Researcher: This site mixes greasy side chains with charged and polar groups on a largely helical surface, so a binder must cover the former without stranding the latter. The target is a RelB/DinJ family antitoxin from a Moraxellaceae type II toxin-antitoxin system.

Its sequence is: MSTTNYNIRLDQELKDKAFSVLEGYGLTPSQAIKLFLHQVAETNSIPLSFDYQTMPSTNMLEDGDQ

The starting antibody Fv is: VH: QVQLVQSGAEVKKPGSSVKVSCKASGGTLRLHRVHWVRQAPGQGLEWMGGILSVLDITDYNQRFKGRVTITADESTSTAYMELSSLRSEDTAVYYCARESNPFSGNGAPDYWGQGTLVTVSS VL: DIVMTQTPLSLSVTPGQPASISCRSSQSLDREYVPTFLHWYLQKPGQSPQLLIYFVSNRASGVPDRFSGSGSGTDFTLKISRVEAEDVGVYYCMQQWKNRLTFGQGTKLEIK

Predicted complex (target, then binder):
């Protein structure tokens, strides 16, 4: 079983708001991301609102190097 | 639709253990947090603990002082709750409940098993 | 730990009349950016609990609009505008936080 890292850059305001919501559901940010990716990979679907899926945003992503 | 089917009623002696099963059909347990809740005769609902098996996360109500063990078998979509060192006050109906998806739903327990009566004779 | 206290513990209602059930938490359930994790369940006689209201005021699928929820902070209310015979059972408020659940004592609703 191998593991890998992927790093992303987030707006501070987005991070503060989103992580607070995740905490309410009993998920650390790492746990929430892992759960989301498990759902995507195991169901071949994106478990989000359809409205959100019709407007993909340009993301500022930082490639993982850890 | 998702259905949670629990194992049958059990009669136990004090000091023994019981293991109750909760099997999902029409859906999966692996990707959802599953809770165990009990109800003593004529009394309210008491949370015992829960599991999110895909991430190997378990949480327990400290009131049971380590007597509860919650596990899952993902290949059979079955969750288990084992209660050890049984006492007469552990006589209750034991329920499993699955949370709705927190990403596309509300994260509340919305599917419940039929309940399993465990009777501890003193 | 958060304690949830319901009043009344028992309620007898004439069909067609309104009913109101209070739920009070020992500390505020308000949190920044987060919905209030306060839910209501109905347990009909001989049945498992079923979700009625989630996040204070949202009706679960299939729940009639005569059920409504409201509140904030420490005080929450479930109202039934016109009680019907199928509404009998025990009503529980439940607080959910960081994967832990805490139930009120329950309110038994009977038809007079």
């Amino acid at each position: 079983m191998s593991t890998t890292n992927y790093n992303i850059r987030l707006d501070q305001e987005l991070k503060d708001k989103a992580f607070s919501v995740l905490e309410g559901y009993g998920l650390t940010p790492s746990q929430a991301i892992k759960l989301f990716l498990h759902q995507v990979a195991e169901t071949n679907s994106i478990p989000l609102s359809f409205d959100y899926q019709t407007m993909p945003s340009t993301n500022m992503l930082e490639d993982g190097d850890q | 639709q998702v259905q949670l089917v629990q194992s049958g009623a059990e009669v136990k002696k004090p000091g023994s253990s019981v293991k109750v099963s909760c099997k999902a059909s029409g859906g999966t347990l692996r990707l959802h947090r599953v809770h165990w809740v009990r109800q003593a005769p004529g009394q309210g609902l008491e949370w015992m603990g829960g599991i999110l098996s895909v991430l190997d996360i378990t949480d327990y109500n400290q009131r049971f002082k380590g007597r509860v063990t919650i596990t899952a078998d993902e290949s059979t979509s079955t969750a288990y709750m084992e209660l050890s060192s049984l006492r007469s006050e552990d006589t209750a109906v034991y329920y499993c409940a699955r949370e709705s998806n927190p990403f596309s739903g509300n994260g509340a327990p919305d599917y419940w098993g039929q309940g399993t009566l465990v009777t501890v004779s003193s | 730990d958060i304690v949830m206290t319901q009043t009344p513990l028992s309620l007898s209602v004439t069909p067609g009349q309104p009913a109101s059930i209070s739920c009070r938490s020992s500390q505020s359930l308000d949190r920044e950016y987060v919905p209030t994790f306060l839910h209501w369940y109905l347990q009909k006689p001989g049945q498992s609990p079923q979700l009625l209201i989630y996040f204070v005021s949202n009706r679960a699928s299939g729940v009639p609009d005569r059920f409504s929820g409201s509140g904030s902070g420490t005080d929450f209310t479930l109202k039934i505008s016109r009680v019907e015979a199928e509404d009998v059972g025990v009503y529980y408020c439940m607080q959910q936080w960081k994967n832990r659940l805490t139930f009120g004592q329950g309110t038994k609703l009977e038809i007079k």

Modeller: All structures and binding outcomes here are computed predictions, not measurements. H: and L: mark the binder's heavy and light chains, target residues have no prefix, and numbering is sequential along each chain. Each trial is compared with the parent sequence, the best design so far.

Researcher: H:R30 forms a salt bridge with E42, while L:E32 grazes S20 and L:P35 grazes Y25. What does H:R30N/L:E32K/L:P35R do to affinity?

Modeller: It raises predicted affinity, and this becomes the parent sequence. H:N30 hydrogen-bonds to E42, L:K32 still grazes S20, and L:R35 has no stable contact. The pose shifts, bringing L:K98 against G26. A neutral amide apparently suffices beside E42, but no single substitution can take the credit.

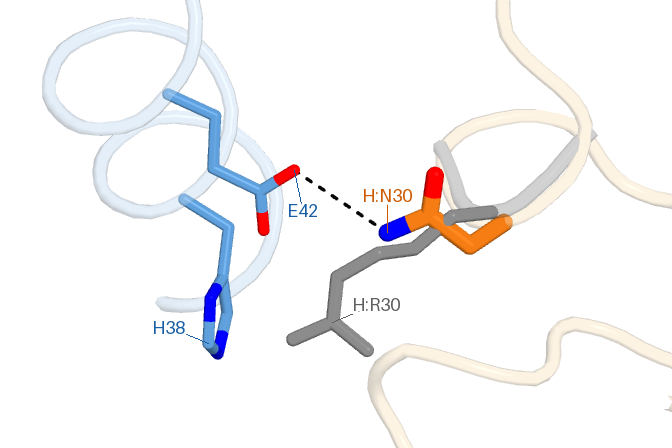
H:R30N near H38 and E42, with the old side chain gray, the new one orange and target residues blue. These views use one predicted model apiece and draw its polar contacts as dashes; a bond that most other predictions lack is treated as absent in the text.

Researcher: H:L55 rests against Q31 and K34, L:W97 covers G24, and L:N99 brushes G26. Does H:L55T/L:W97S/L:N99H hurt or help?

Modeller: It hurts predicted binding badly, leaving no reliable pose. Shrinking both leucine and tryptophan to small polar residues plausibly removes too much packing surface.

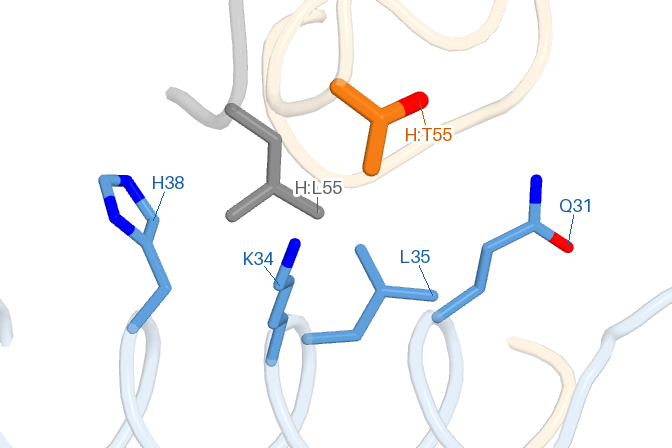
H:L55T beside Q31, K34, L35 and H38.

Researcher: H:I57 packs against Q31. Claim: H:I57S binds better than the parent sequence. Agree or disagree?

Modeller: Disagree; it is predicted to bind worse. Serine hardly reaches Q31. L:K98 loses its G26 contact and its backbone hydrogen bond with G24, though L:N99 settles against G26. This lone substitution suggests that covering Q31 takes more nonpolar bulk than serine offers.

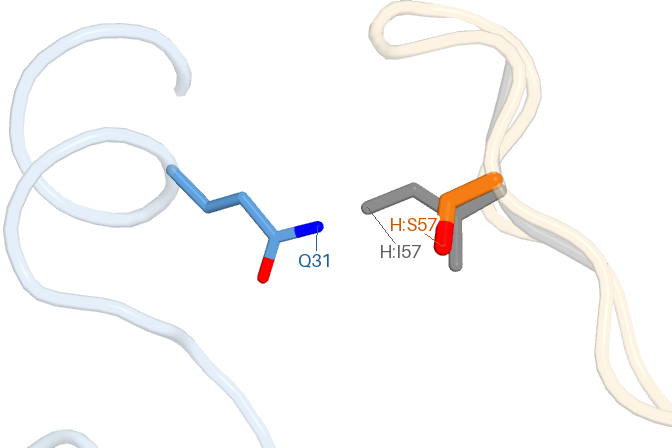
H:I57S beside Q31.

Researcher: H:L55 contacts Q31 and K34, L:F55 lies against Y25, and L:K98 touches G26 and bonds backbone to backbone with G24. Weaker or stronger with H:L55V/L:F55Y/L:K98G?

Modeller: Weaker, as modelled. Valine keeps both contacts and adds L35, and tyrosine hydrogen-bonds to Y25, but glycine only skims E23 through G26. L:W97 also leaves G24, among other losses. Glycine's flexibility may loosen that light-chain loop.

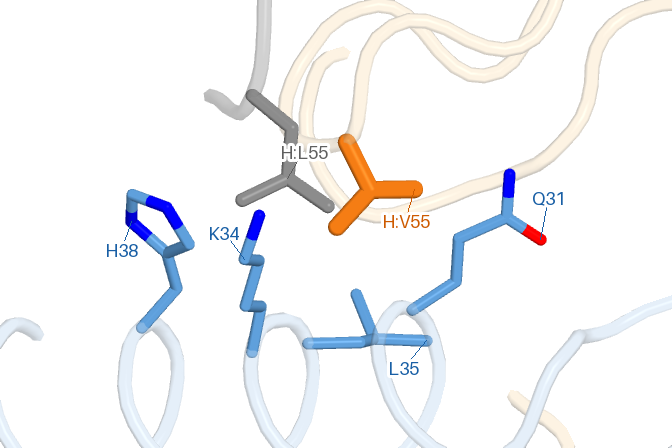
H:L55V with Q31, K34, L35 and H38.

Researcher: H:R33 hydrogen-bonds to the Y25 and G26 backbone, H:P102 meets Y25, and H:S104 meets L48. How does H:R33K/H:P102L/H:S104D affect affinity?

Modeller: It sharply reduces predicted affinity. Leucine reaches Y25, L27 and L35, but lysine merely grazes G26, aspartate finds no steady partner, and L:K98 loses its G24 bond. The extra packing probably cannot repay lost hydrogen bonds and a charge placed near nonpolar L48.

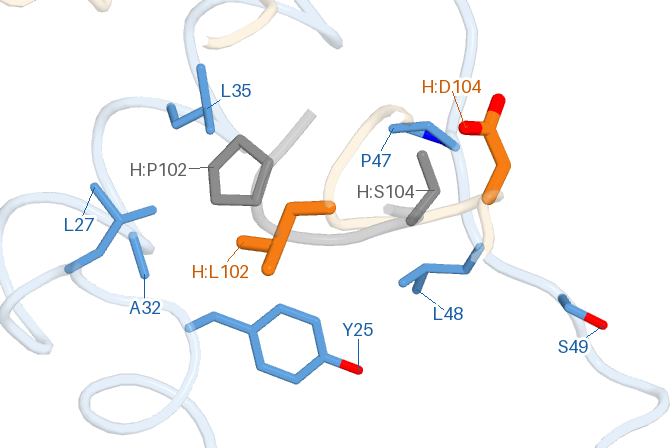
H:P102L/H:S104D with Y25, L27, L35 and L48.

Researcher: H:N101 hydrogen-bonds to Q39, H:S104 touches L48, and H:A108 has no regular contact. Say whether H:N101L/H:S104G/H:A108P hurts or helps.

Modeller: It hurts greatly in the prediction, and the binder cannot be placed with confidence. Leucine cannot supply asparagine's hydrogen bond, and glycine and proline may reshape this loop, CDR-H3.

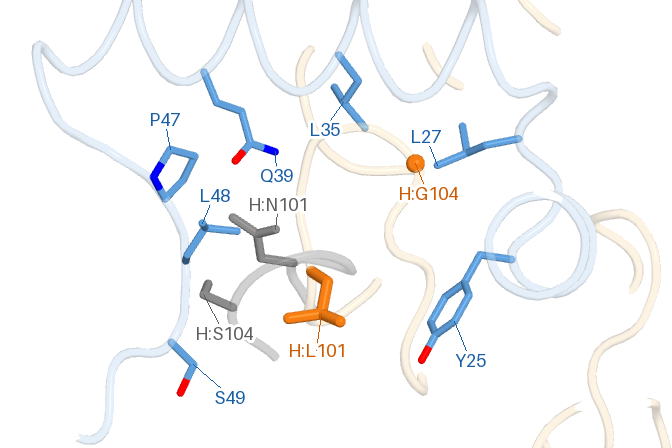
H:N101L/H:S104G laid onto the parent sequence's pose, near Q39, P47 and L48.

Researcher: H:N30 bonds to E42, H:N101 bonds to Q39, and L:F37 covers G24 and Y25. Claim: H:N30K/H:N101L/L:F37L improves binding. Agree or disagree?

Modeller: Disagree; computed binding is far worse, with no dependable pose. Removing two bonding amides along with a flat ring over G24 may weaken both chains' hold at once.

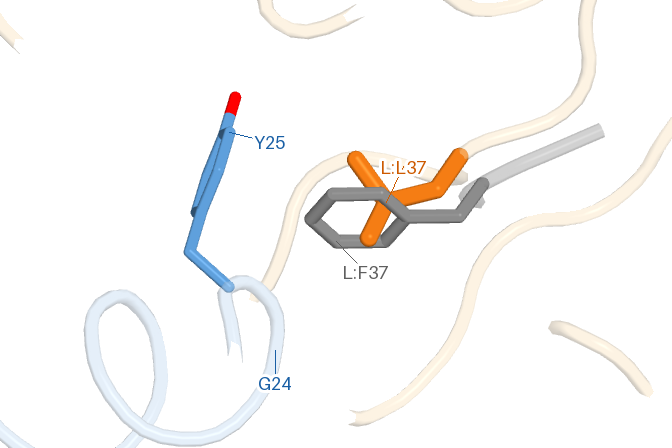
L:F37L beside G24 and Y25.

Researcher: H:L31 lies against H38, Q39 and E42, H:N101 bonds to Q39, and H:S104 contacts L48. Weaker or stronger with H:L31P/H:N101H/H:S104A?

Modeller: Much weaker, by prediction. No trustworthy pose emerges to explain it, though proline could distort CDR-H1, and two partners of Q39 change together.

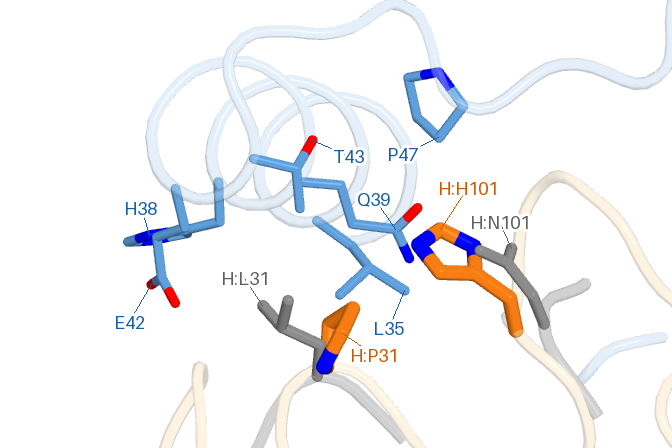
H:L31P/H:N101H overlaid on the parent sequence's pose, near H38, Q39 and E42.

Researcher: Alongside H:N101 on Q39 and H:S104 on L48, H:N106 brushes Y25. What does H:N101L/H:S104G/H:N106P do to affinity?

Modeller: It reduces expected affinity. In a shifted pose, leucine only skims L35 and the other two make no lasting contact. H:L52 leaves L35 and H:F103 leaves Q39, suggesting that an altered CDR-H3 unsettles its neighbours.

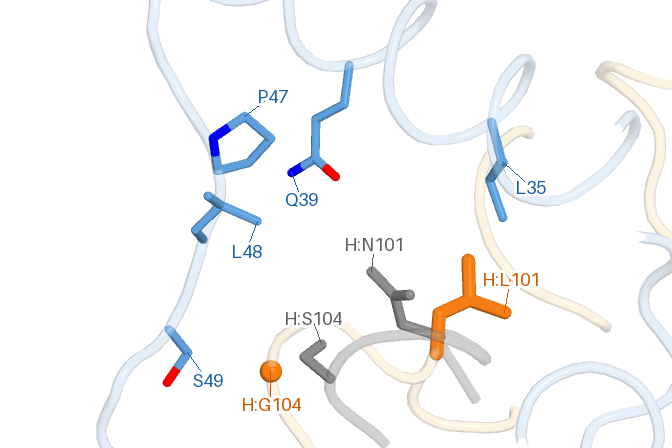
H:N101L/H:S104G with L35, Q39 and L48.

Researcher: H:E99 has no stable target contact, H:N101 bonds to Q39, and L:W97 covers G24. Does H:E99A/H:N101L/L:W97Y hurt or help?

Modeller: Neither; predicted binding is about equal, so the parent sequence stays. Tyrosine still covers G24, while leucine just grazes Q39 and some packing elsewhere disappears. The Q39 hydrogen bond seems dispensable in this combination, but the contacts do not show what compensates.

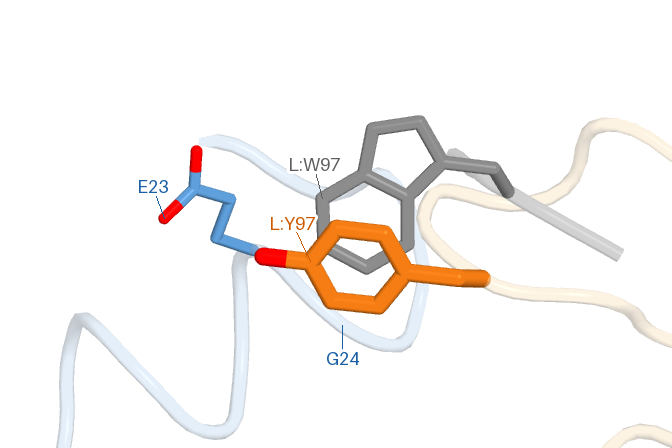
L:W97Y beside E23 and G24.

Researcher: H:L31 contacts H38, Q39 and E42, H:R33 bonds to the Y25 and G26 backbone, and H:I57 meets Q31. Claim: H:L31I/H:R33Y/H:I57L binds better. Agree or disagree?

Modeller: Disagree; modelled binding is worse. H:I31 packs against L35 and Q39, H:Y33 bonds only to the G26 backbone, and H:L57 keeps Q31. L:F55 leaves Y25. Reduced contact with H38, E42 and Y25 may account for the drop.

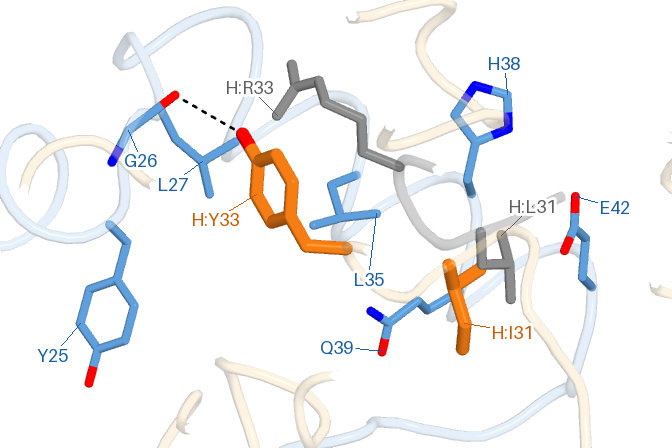
H:L31I/H:R33Y with Y25, G26, L35, H38, Q39 and E42.

Researcher: H:L55 covers Q31 and K34, H:I57 also meets Q31, and L:F55 rests on Y25. Weaker or stronger with H:L55N/H:I57T/L:F55D?

Modeller: Far weaker in the prediction, without a credible pose. All three become more polar, which probably sacrifices packing. Even glutamine and lysine have carbon stems that suit a greasy partner.

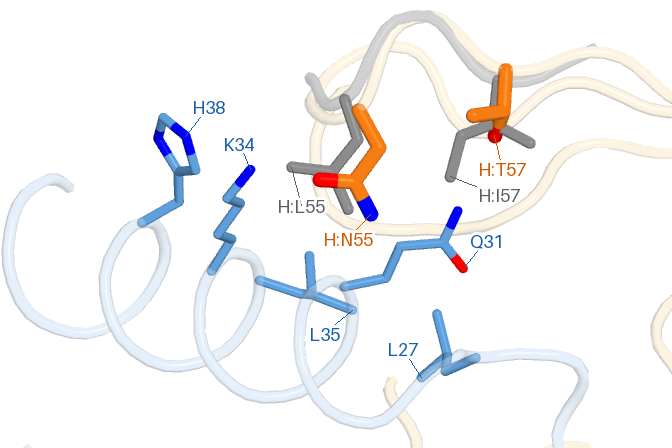
H:L55N/H:I57T placed on the parent sequence's pose, near Q31, K34 and L35.

Researcher: H:L52 touches L35, H:N101 bonds to Q39, and L:W97 covers G24. What happens to affinity with H:L52M/H:N101L/L:W97Y?

Modeller: Predicted affinity falls. Methionine keeps L35, but the pose shifts, leucine scarcely meets Q39, and both L:Y97 and the L:K98 backbone lose their hold on G24. H:N101L/L:W97Y is tolerated alongside H:E99A, so the difference could come from adding methionine or from keeping H:E99.

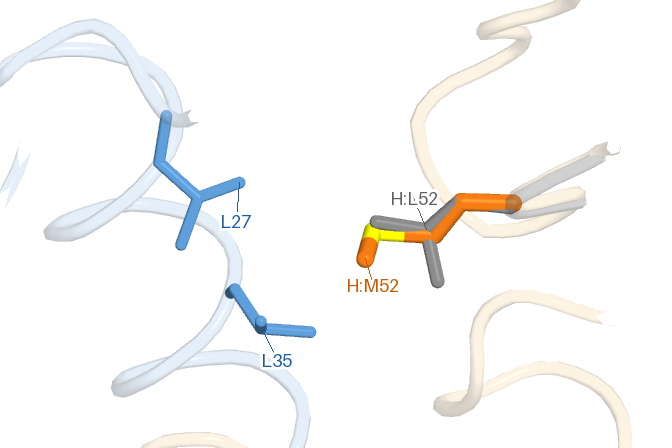
H:L52M near L27 and L35, with the old binder laid onto the new pose.

Researcher: H:N101 bonds to Q39, H:S104 rests on L48, and H:N106 skims Y25. Say whether H:N101L/H:S104Y/H:N106D hurts or helps.

Modeller: It severely hurts computed binding, and the pose is uncertain. Tyrosine may crowd the loop around L48, although smaller replacements for H:S104 also appear in losing variants, always with other substitutions.

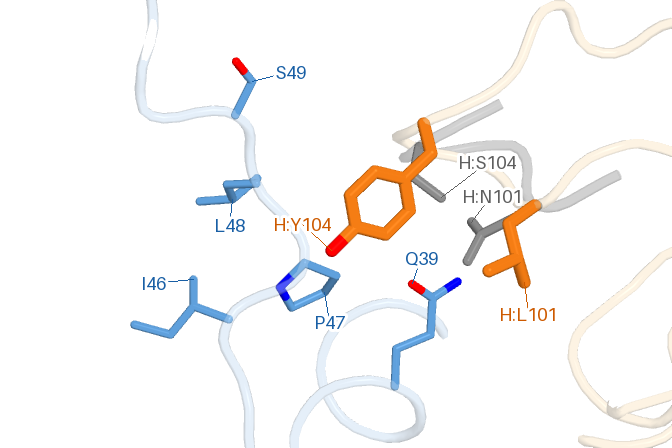
H:N101L/H:S104Y with Q39, P47, L48 and S49.

Researcher: L:N99 only brushes G26. Claim: L:N99S beats the parent sequence. Agree or disagree?

Modeller: Agree; it is predicted to bind better and is carried forward. Serine hydrogen-bonds to the Y25 backbone. L:V34 gains V21 and L:W97 gains E23, while L:F55 leaves Y25 and L:K98 leaves G26. The shorter side chain likely positions its hydroxyl well for the target's main chain.

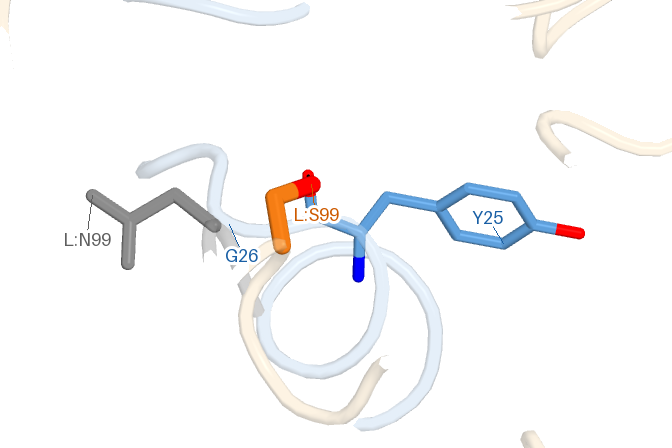
L:N99S near Y25 and G26, with the old binder laid onto the new pose.

Researcher: L:R31 grazes N59, while L:V34 packs against S20 and V21 and makes a backbone hydrogen bond to N59. Weaker or stronger with L:R31Y/L:V34N?

Modeller: Stronger, as predicted, and both are kept. Asparagine hydrogen-bonds to the side chain and backbone of S20, while tyrosine has no steady contact. The L:K32 backbone also bonds to S20, and L:F55 returns to Y25, though H:R33 loses its Y25 bond and packing against E23 fades. The polar network at S20 is a plausible cause, but neither substitution is tested alone.

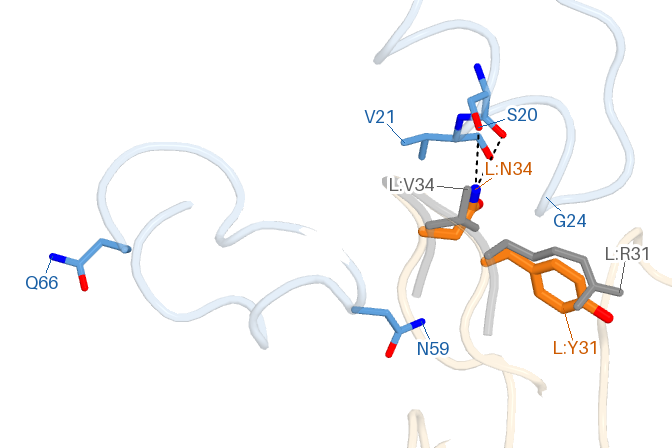
L:R31Y/L:V34N with S20, V21 and N59.

Researcher: Which design is best overall?

Modeller: The one carrying H:R30N/L:R31Y/L:E32K/L:V34N/L:P35R/L:N99S. It is predicted to bind far better than the start, with moderate confidence in its interface.

Its sequence is: VH: QVQLVQSGAEVKKPGSSVKVSCKASGGTLNLHRVHWVRQAPGQGLEWMGGILSVLDITDYNQRFKGRVTITADESTSTAYMELSSLRSEDTAVYYCARESNPFSGNGAPDYWGQGTLVTVSS VL: DIVMTQTPLSLSVTPGQPASISCRSSQSLDYKYNRTFLHWYLQKPGQSPQLLIYFVSNRASGVPDRFSGSGSGTDFTLKISRVEAEDVGVYYCMQQWKSRLTFGQGTKLEIK

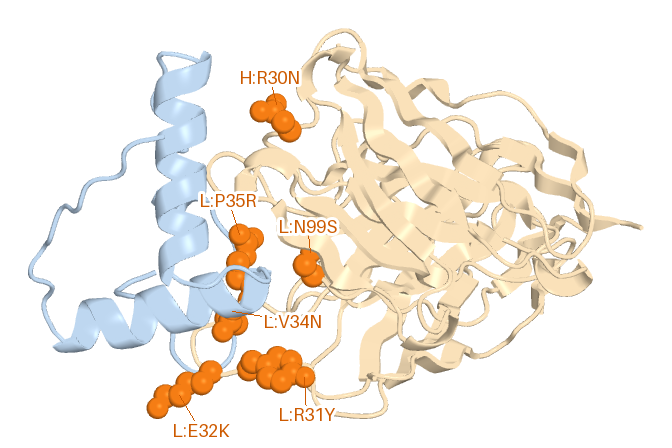
The final complex, with the target pale blue, the binder pale orange and side chains that differ from the start as orange spheres.

Researcher: What does this target want from a binder?

Modeller: The predictions favor nonpolar cover from Q31 to Q39, supplied by H:L31, H:L52, H:V54, H:L55, H:I57 and H:F103. Around G24 and Y25, they favor the rings of H:P102, L:F37, L:F55 and L:W97, with L:Y33 against K17 and S20.

They also favor compact hydrogen-bonding side chains: H:N30 at E42, L:N34 at S20, and L:S99 at the Y25 backbone, the only gain traced to one substitution. H:R33 holds the G26 backbone, while the main chains of L:K98 and H:S104 pair with G24 and P47. H:N101 bonds to Q39, though one combination tolerates its loss.

They disfavor small polar residues at the packing positions, most clearly H:I57. Replacing H:R33 or H:S104, or introducing glycine or proline into the contacting loops, also looks risky, although that evidence comes entirely from combined substitutions.